# Side-chain swaps in a nanobody against a phosphate-binding protein

The target is a phosphate ABC transporter substrate-binding protein from Pseudomonadota, possibly a single domain of it.

Target sequence: MNEPHISLPMYDWPELQCHTDQFHALLKASLGDRGFNASNRLERDRENFDIWQDKHLLMSQTCGLPFVKFLKEKVSLIGTPAYDIECGAGSYYSVIVVHKDASASSMDDLKGKKYAYNENTSQSGYYALQYTLSLMENAATHFGASCKSGSHRQSIQAVASGKADFAAIDAISWKHATRHEAESRHLRVIGKTPPTPGLPYITRPRSANECDTLHMAVIDAMMALNETTRDALLLTGFAKTNLIDYRVIEERMQCVQQEFGPMS

Starting nanobody: QVQLQESGGGLVQAGGSLRLSCAASGSVRYIYNAGWYRQAPGKQRELLASIKLDGGTDYADSVKDRFTISRDNAKNTVYLQINSLKPEDTAVYYCNSLIYTESDVYLWYWGQGTQVTVSS

Structure prediction before any mutation:
Amino acid sequence: MNEPHISLPMYDWPELQCHTDQFHALLKASLGDRGFNASNRLERDRENFDIWQDKHLLMSQTCGLPFVKFLKEKVSLIGTPAYDIECGAGSYYSVIVVHKDASASSMDDLKGKKYAYNENTSQSGYYALQYTLSLMENAATHFGASCKSGSHRQSIQAVASGKADFAAIDAISWKHATRHEAESRHLRVIGKTPPTPGLPYITRPRSANECDTLHMAVIDAMMALNETTRDALLLTGFAKTNLIDYRVIEERMQCVQQEFGPMS
Amino acid sequence: QVQLQESGGGLVQAGGSLRLSCAASGSVRYIYNAGWYRQAPGKQRELLASIKLDGGTDYADSVKDRFTISRDNAKNTVYLQINSLKPEDTAVYYCNSLIYTESDVYLWYWGQGTQVTVSS
Repeated sequence: MNEPHISLPMYDWPELQCHTDQFHALLKASLGDRGFNASNRLERDRENFDIWQDKHLLMSQTCGLPFVKFLKEKVSLIGTPAYDIECGAGSYYSVIVVHKDASASSMDDLKGKKYAYNENTSQSGYYALQYTLSLMENAATHFGASCKSGSHRQSIQAVASGKADFAAIDAISWKHATRHEAESRHLRVIGKTPPTPGLPYITRPRSANECDTLHMAVIDAMMALNETTRDALLLTGFAKTNLIDYRVIEERMQCVQQEFGPMS
Repeated sequence: QVQLQESGGGLVQAGGSLRLSCAASGSVRYIYNAGWYRQAPGKQRELLASIKLDGGTDYADSVKDRFTISRDNAKNTVYLQINSLKPEDTAVYYCNSLIYTESDVYLWYWGQGTQVTVSS
């Protein structure tokens, strides 16, 4: 492919794709007004890590852990979207969910229980939970077995079906699930993880001036969103963030490794 | 710690005028974009007018001859002049603004709304 694509893979659920397409069209227009031409097609077919490392990358969204561990020396930050969750702008957290009929009411009640996680490189679904455990006075509290589900939505399904007893779910994904995933009605929230900076928009290496131009292109695209699409995508704003803001994710990963050993 | 405060609503007879104000307060650097909306009972909220930082305006066809949006950047305030009011204009009027905060974040804020009631 010769023409650069925008990709917005983090929350592009099937139920939301018409809204993601509307935001993509506005991003393409505002980028074009500033001399950054993008393909008419939103990228949905490539693997995320291949997109994120593409030397021609125009714009994508990534997670905090892939960013700090693999990407921070290879991409430039555009900024971090703010979402309609109870958190500081440009930050997020995970909710801890159990089956609604489970007796657990706190993290202490989960000793020996089986957890589901989306993937072991996930900040929100894996490391946020592990970090929360490392803060507890009884760090010897041991969860039981675990299972890899493949996605936050599949972790919700695993808890609802009883394949797992609990999961950590990214709060934005949880809010989408309460609207679009029927299995979520069988779950309840019993806790939250400490917040981190959210999921940044990234581009290939560029000057500070070019990154500022891309930041304002996103602002103009968000300004042009109608109320319905803003609500559907849970978008409330856009934060200028820098590499230092994301160091907390790396520090927490190191804390987890000290408490529980190296990431397997 | 940003608030939008609407004011200037009230009861007015048909054919009258009101000037609505929307003031941003707290940790505000500036209002980037602002819009005025209204919602009558049982109806969807509708966009009436918007104004950009550079002063560019846009209006819904239903109101463009009667309503005027303006802004005072020194006061972080946006105005809606609403003239030749009709009973059909009875609604709660809301300000929705994209604000650049002192925390270097662009965020959408809604005001609490101000009631406009037009008697025949």

Numbering is sequential along each chain, without an antibody scheme. All structures and outcomes here are computer predictions, and no binding was measured.

The nanobody's CDR3 lies along a target strand, with Tyr106 and Trp108 making backbone hydrogen bonds to target Phe238 and Thr236. Binder Tyr32, Asn33, Lys52, Leu98 and Trp108 gather around Met223 on a target helix. Nearby, binder Arg45 forms a salt bridge with target Glu227, and binder Asn96 hydrogen-bonds to target Arg230. Each candidate is built on the parent, the best design so far, and compared with it.

## Candidate 1

The swaps are aspartate 58 to glutamate in CDR2 and leucine 98 to phenylalanine in CDR3. Asp58 has no consistent target contact, while Leu98 rests on target Met223.

The candidate outperforms the start in silico and becomes the parent. Phe98 stays on Met223, and Glu58 finds no steady partner. Binder Tyr37 gains target Glu227, while binder Tyr32 loses target Met216. An aromatic ring plausibly suits the methionine surface, though neither swap is tested alone.

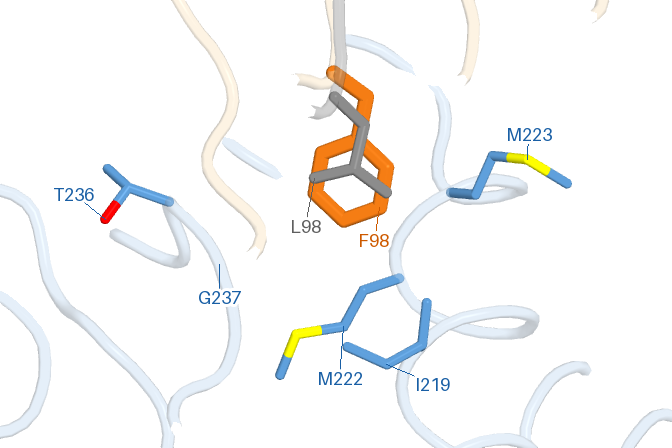
Leucine 98 to phenylalanine near target Ile219, Met222 and Met223, with the old side chain gray, the new one orange and target residues blue. Each close-up shows one of several predicted models, with close polar atoms joined by dashes; only those that persist from model to model count as bonds in the text.

## Candidate 2

Leucine 107, a CDR3 residue touching target Ala89, changes to phenylalanine.

Predicted binding is about the same, so the parent stays. The ring keeps Ala89 and reaches target Ala82 and Thr236. Extra bulk seems to fit here without bringing a benefit.

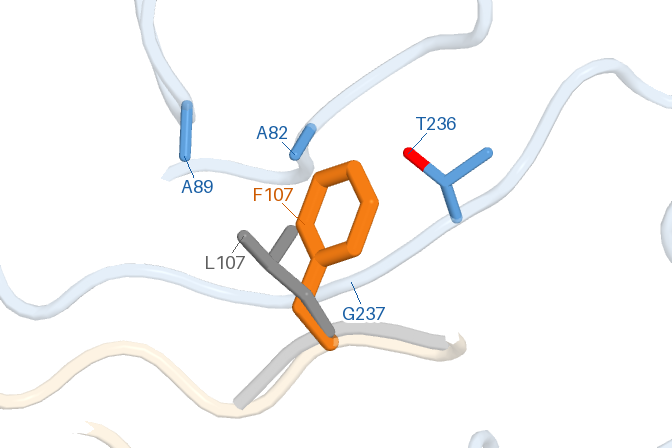
Leucine 107 to phenylalanine beside target Ala82, Ala89 and Thr236.

## Candidate 3

This candidate pairs asparagine 96 to arginine with leucine 107 to tyrosine, both in CDR3. In the parent, Asn96 hydrogen-bonds to target Arg230 and Leu107 meets target Ala89.

The pair is expected to reduce affinity sharply and is dropped. Arg96 forms a salt bridge with target Glu227 but sits close to the like charge of Arg230, and binder Trp108 loses target Met223. Tyr107 touches the same residues as the tolerated phenylalanine, so charge repulsion is the likelier cause.

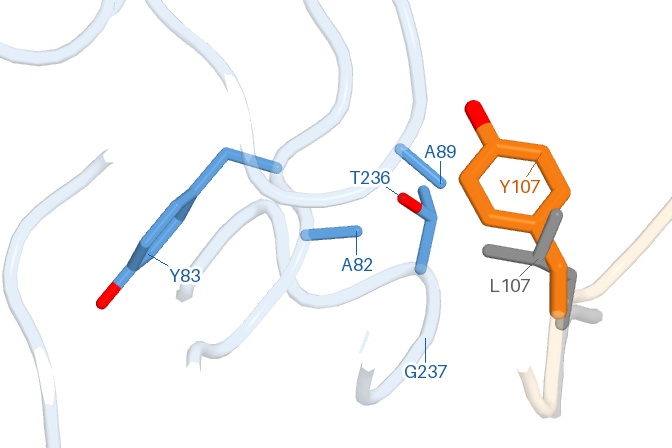
Leucine 107 to tyrosine near target Ala82, Tyr83, Ala89 and Thr236.

## Candidate 4

Tyrosine 32 goes to threonine in CDR1, and tryptophan 108 to tyrosine in CDR3. Tyr32 hydrogen-bonds to target Asp220 and leans on Met223. Trp108 lies against target Met223, Arg230 and Thr236, and hydrogen-bonds to the backbones of Met222 and Thr236.

Predicted binding is much weaker, and the parent stands. Thr32 loses Asp220. Tyr108 gives up Met223 and gains a hydrogen bond to Arg230, while binder Asn96 loses its own. Both smaller side chains may contribute.

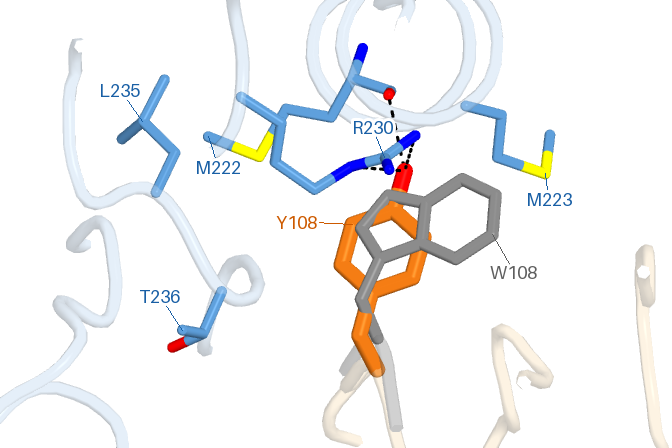
Tryptophan 108 to tyrosine among target Met222, Met223, Arg230 and Thr236.

## Candidate 5

The swaps are tyrosine 32 to arginine, asparagine 96 to tyrosine and tryptophan 108 to tyrosine. The original residues engage target Asp220, Met223 and Arg230, with Trp108 also reaching Met222 and Thr236.

This combination underperforms badly in silico and is set aside. The nanobody cannot be placed reliably, so no new contacts can single out a cause.

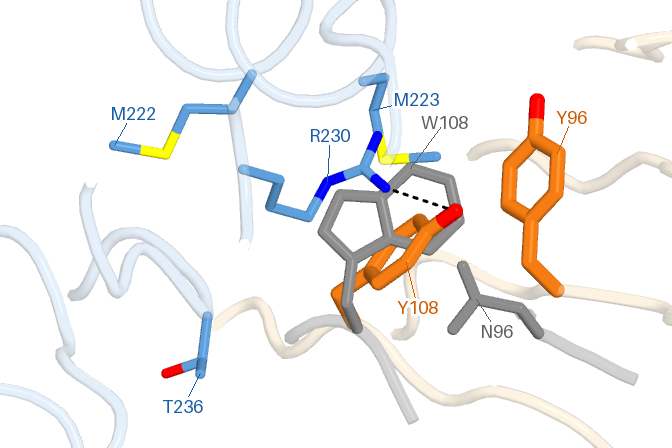
Tryptophan 108 to tyrosine and asparagine 96 to tyrosine, with target Met222, Met223, Arg230 and Thr236.

## Candidate 6

Along CDR3, valine 105 changes to tyrosine, tyrosine 106 to leucine and tryptophan 108 to glutamate. Val105 touches target Ala89 and Ala239, Tyr106 covers Ile219 and pairs with the Phe238 backbone, and Trp108 spans Met223, Arg230 and Thr236.

Expected affinity falls steeply, leaving the parent in place. No dependable binding pose emerges. Removing aromatic packing and putting a charge beside the methionines are both plausible causes.

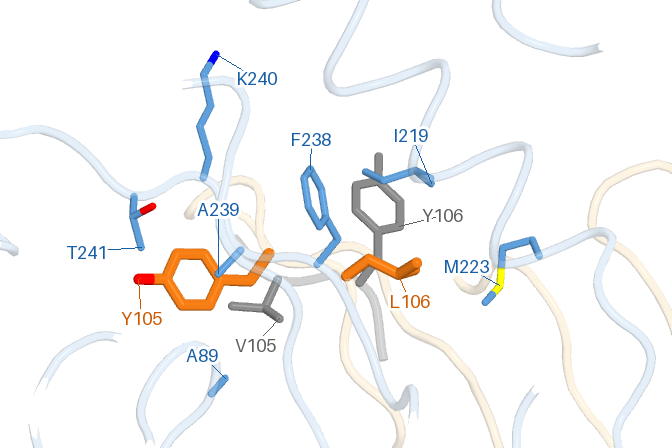
Tyrosine 106 to leucine and valine 105 to tyrosine near target Ala89, Ile219, Phe238 and Ala239.

## Candidate 7

The only swap is tryptophan 108 to threonine, replacing the ring that lies against target Met223, Arg230 and Thr236.

Predicted binding is far weaker, so tryptophan stays. Thr108 keeps the backbone pairing with Thr236 and hydrogen-bonds to Arg230. However, it loses the packing against Met223 and Arg230 and the bond to the target's Met222 backbone. Strand pairing apparently cannot replace a large ring bridging strand and helix.

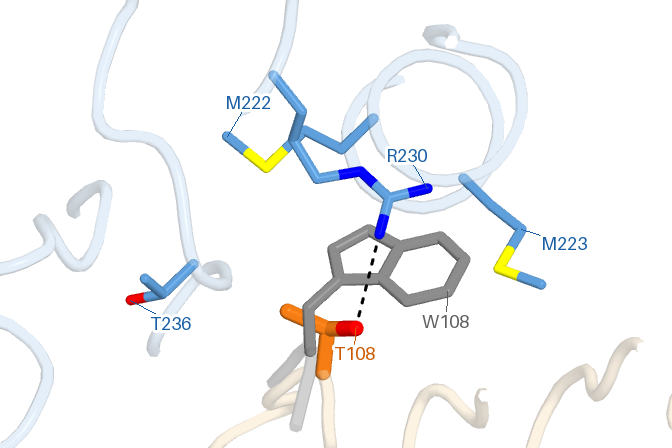
Tryptophan 108 to threonine beside target Met222, Met223, Arg230 and Thr236.

## Candidate 8

Phenylalanine 98, which sits on target Met223, changes to glutamate.

The candidate underperforms the parent by a wide margin in silico and is discarded. Its position on the target is uncertain. A carboxylate would probably shed water against this nonpolar patch and get little in return.

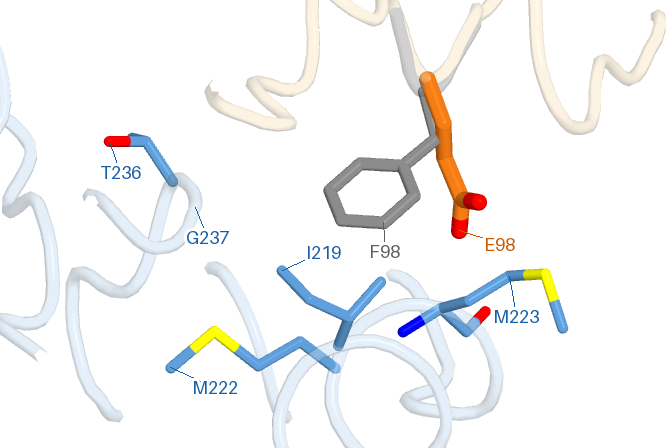
Phenylalanine 98 to glutamate, overlaid on the parent's pose, near target Ile219, Met222 and Met223.

## Candidate 9

Leucine 107, still against target Ala89, changes to asparagine.

The swap is expected to enhance affinity, and this candidate becomes the parent. Asn107 hydrogen-bonds to target Thr236 and the Gly237 backbone. Binder Phe98 extends onto target Ile219 and Met222, and binder Asp104 pairs with the target's Lys240 backbone. The small amide may help seat CDR3 along the strand.

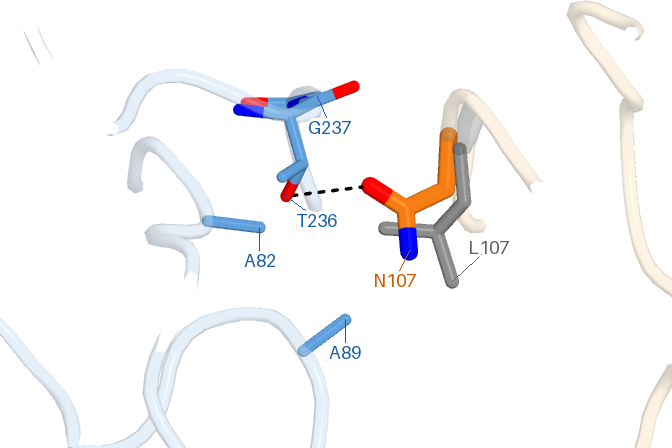
Leucine 107 to asparagine near target Ala89, Thr236 and Gly237.

## Candidate 10

Asparagine 33 goes to tyrosine in CDR1, while CDR3 takes tyrosine 100 to asparagine and asparagine 107 to leucine. Asn33 touches target Met223, Tyr100 has no regular partner, and Asn107 bonds to target Thr236 and Gly237.

Predicted binding is stronger, and all three swaps carry into the new parent. Tyr33 lies on Met223, Asn100 makes no steady contact, and Leu107 trades the hydrogen bonds for target Ala89. Binder Tyr32 gains target Met216, Ile219 and Asp220, while binder Asp104 largely withdraws from target Lys240. Better CDR1 coverage of the helix may explain the gain, but no swap is isolated.

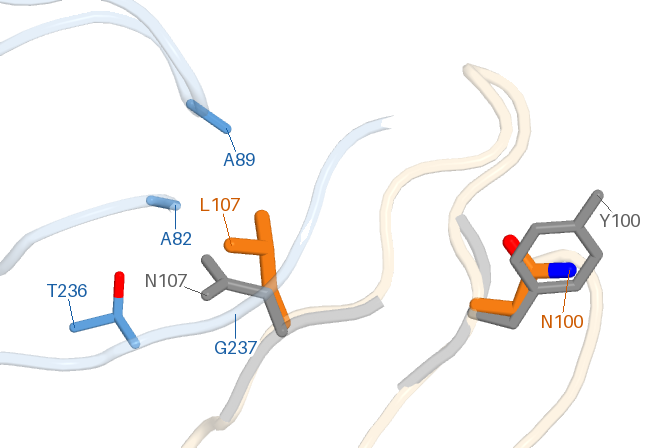
Asparagine 107 to leucine and tyrosine 100 to asparagine, with target Ala82, Ala89, Thr236 and Gly237.

## Candidate 11

The swaps are tyrosine 106 to glycine and leucine 107 to alanine. Tyr106 covers target Ile219 and pairs with the Phe238 backbone, and Leu107 touches target Ala89.

A large drop in predicted affinity keeps the parent in place. Gly106 retains the backbone bond but loses Ile219, and Ala107 only grazes target Thr236 and Gly237. Binder Tyr32 also loses target Asp220. Reduced packing and a more flexible loop probably both matter.

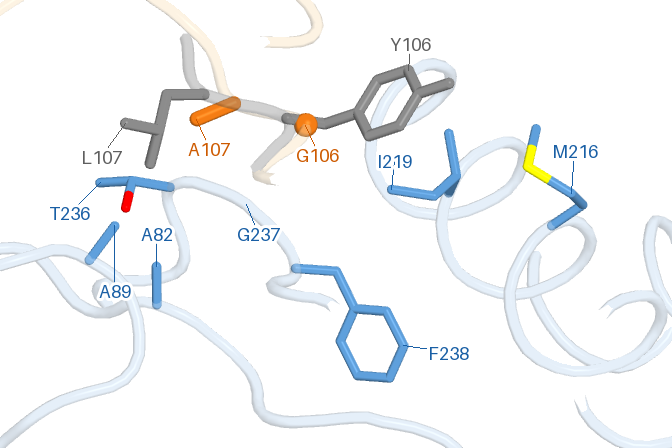
Tyrosine 106 to glycine and leucine 107 to alanine near target Ala89, Ile219 and Phe238.

## Candidate 12

Tyrosine 32 changes to serine, leucine 107 to glutamine and tryptophan 108 to valine. On the target, Tyr32 contacts Met216, Ile219, Asp220 and Met223, Leu107 meets Ala89, and Trp108 engages Met223, Arg230 and Thr236.

In silico, the candidate heavily underperforms and is dropped. Its binding arrangement is unresolved, though losing both rings from Met223 is a likely cause.

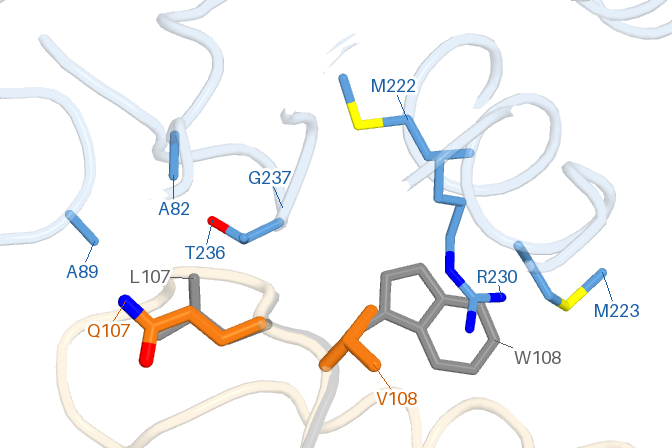
Tryptophan 108 to valine and leucine 107 to glutamine, overlaid on the parent's pose, near target Ala89, Met223, Arg230 and Thr236.

## Candidate 13

Here tyrosine 33 to aspartate accompanies aspartate 104 to arginine. Tyr33 rests on target Met223, and Asp104 in CDR3 only brushes target Lys240.

Predicted binding weakens greatly, so neither swap is kept. Without a trustworthy pose, the cause is open. A charge against Met223 or repulsion from Lys240 could each contribute.

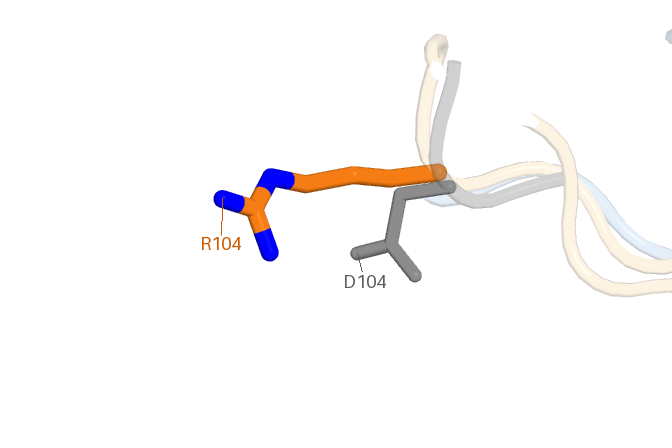
Aspartate 104 to arginine, with no target residue near enough to draw.

## Candidate 14

The swaps are tyrosine 32 to histidine and asparagine 100 to leucine. Tyr32 covers target Met216, Ile219 and Met223 and bonds to Asp220, while Asn100 has no lasting contact.

The pair is expected to reduce affinity, and the parent remains. His32 keeps only Met223, and binder Phe98 loses target Ile219 and Gly237. Leu100 has no steady partner either, which points toward histidine's shorter reach.

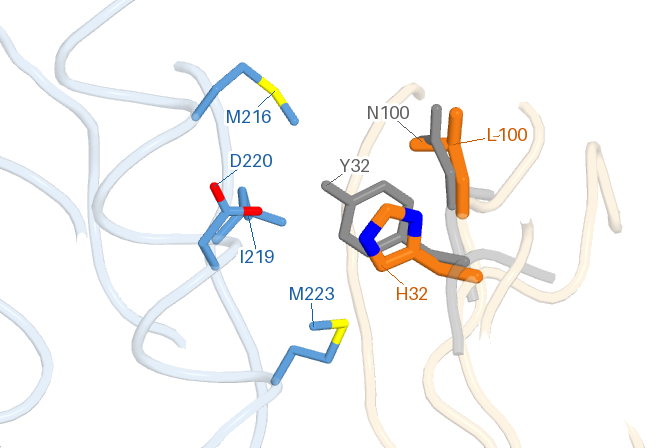
Tyrosine 32 to histidine and asparagine 100 to leucine, with target Met216, Ile219, Asp220 and Met223.

## Candidate 15

Asparagine 96, hydrogen-bonded to target Arg230, changes to lysine.

Predicted binding is much weaker, and the swap is discarded. Like arginine earlier, Lys96 forms a salt bridge with target Glu227 but approaches Arg230. Binder Arg45 and Trp110 lose Glu227, and binder Trp108 loses its backbone bond to target Thr236. The added charge seems to displace existing partners while incurring repulsion.

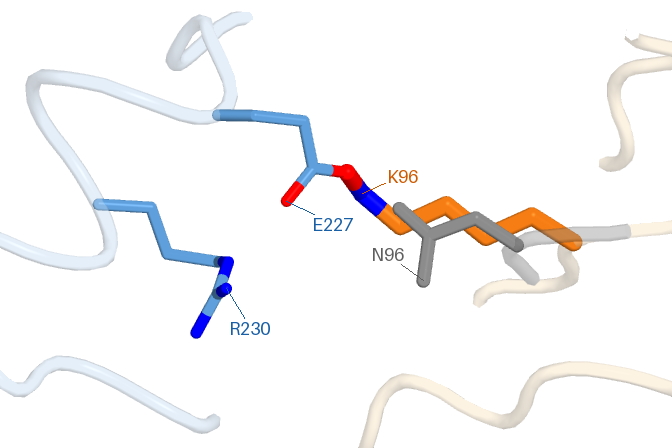
Asparagine 96 to lysine near target Glu227 and Arg230.

## The resulting design

Candidate 10 is the best overall, with a confidently modelled interface and far stronger predicted binding than the start. It carries Tyr33, Glu58, Phe98 and Asn100.

Final nanobody: QVQLQESGGGLVQAGGSLRLSCAASGSVRYIYYAGWYRQAPGKQRELLASIKLDGGTEYADSVKDRFTISRDNAKNTVYLQINSLKPEDTAVYYCNSFINTESDVYLWYWGQGTQVTVSS

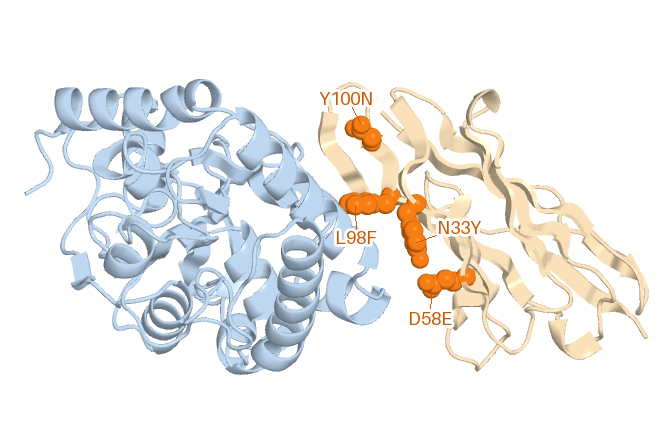
The final complex, with the target pale blue, the nanobody pale orange and side chains that differ from the start as orange spheres.

## What this target wants

The predictions favor aromatic side chains over the nonpolar helical patch of target Met216, Ile219, Met222 and Met223. Binder Trp108 and Phe98 have the most direct support. Tyr32, Tyr33 and Tyr106 are supported only through combined swaps, with Tyr32 also reaching target Asp220.

They also favor keeping backbone pairing from binder positions 106 and 108 to target Phe238 and Thr236. Position 107 is more permissive, accepting leucine or phenylalanine, with asparagine improving on leucine in a direct comparison. Neutral Asn96 suits target Arg230, leaving target Glu227 to binder Arg45 and Trp110.

The changes to avoid are shrinking the aromatic residues, placing an acid against Met223 and adding positive charge at binder position 96, even where it offers a new salt bridge.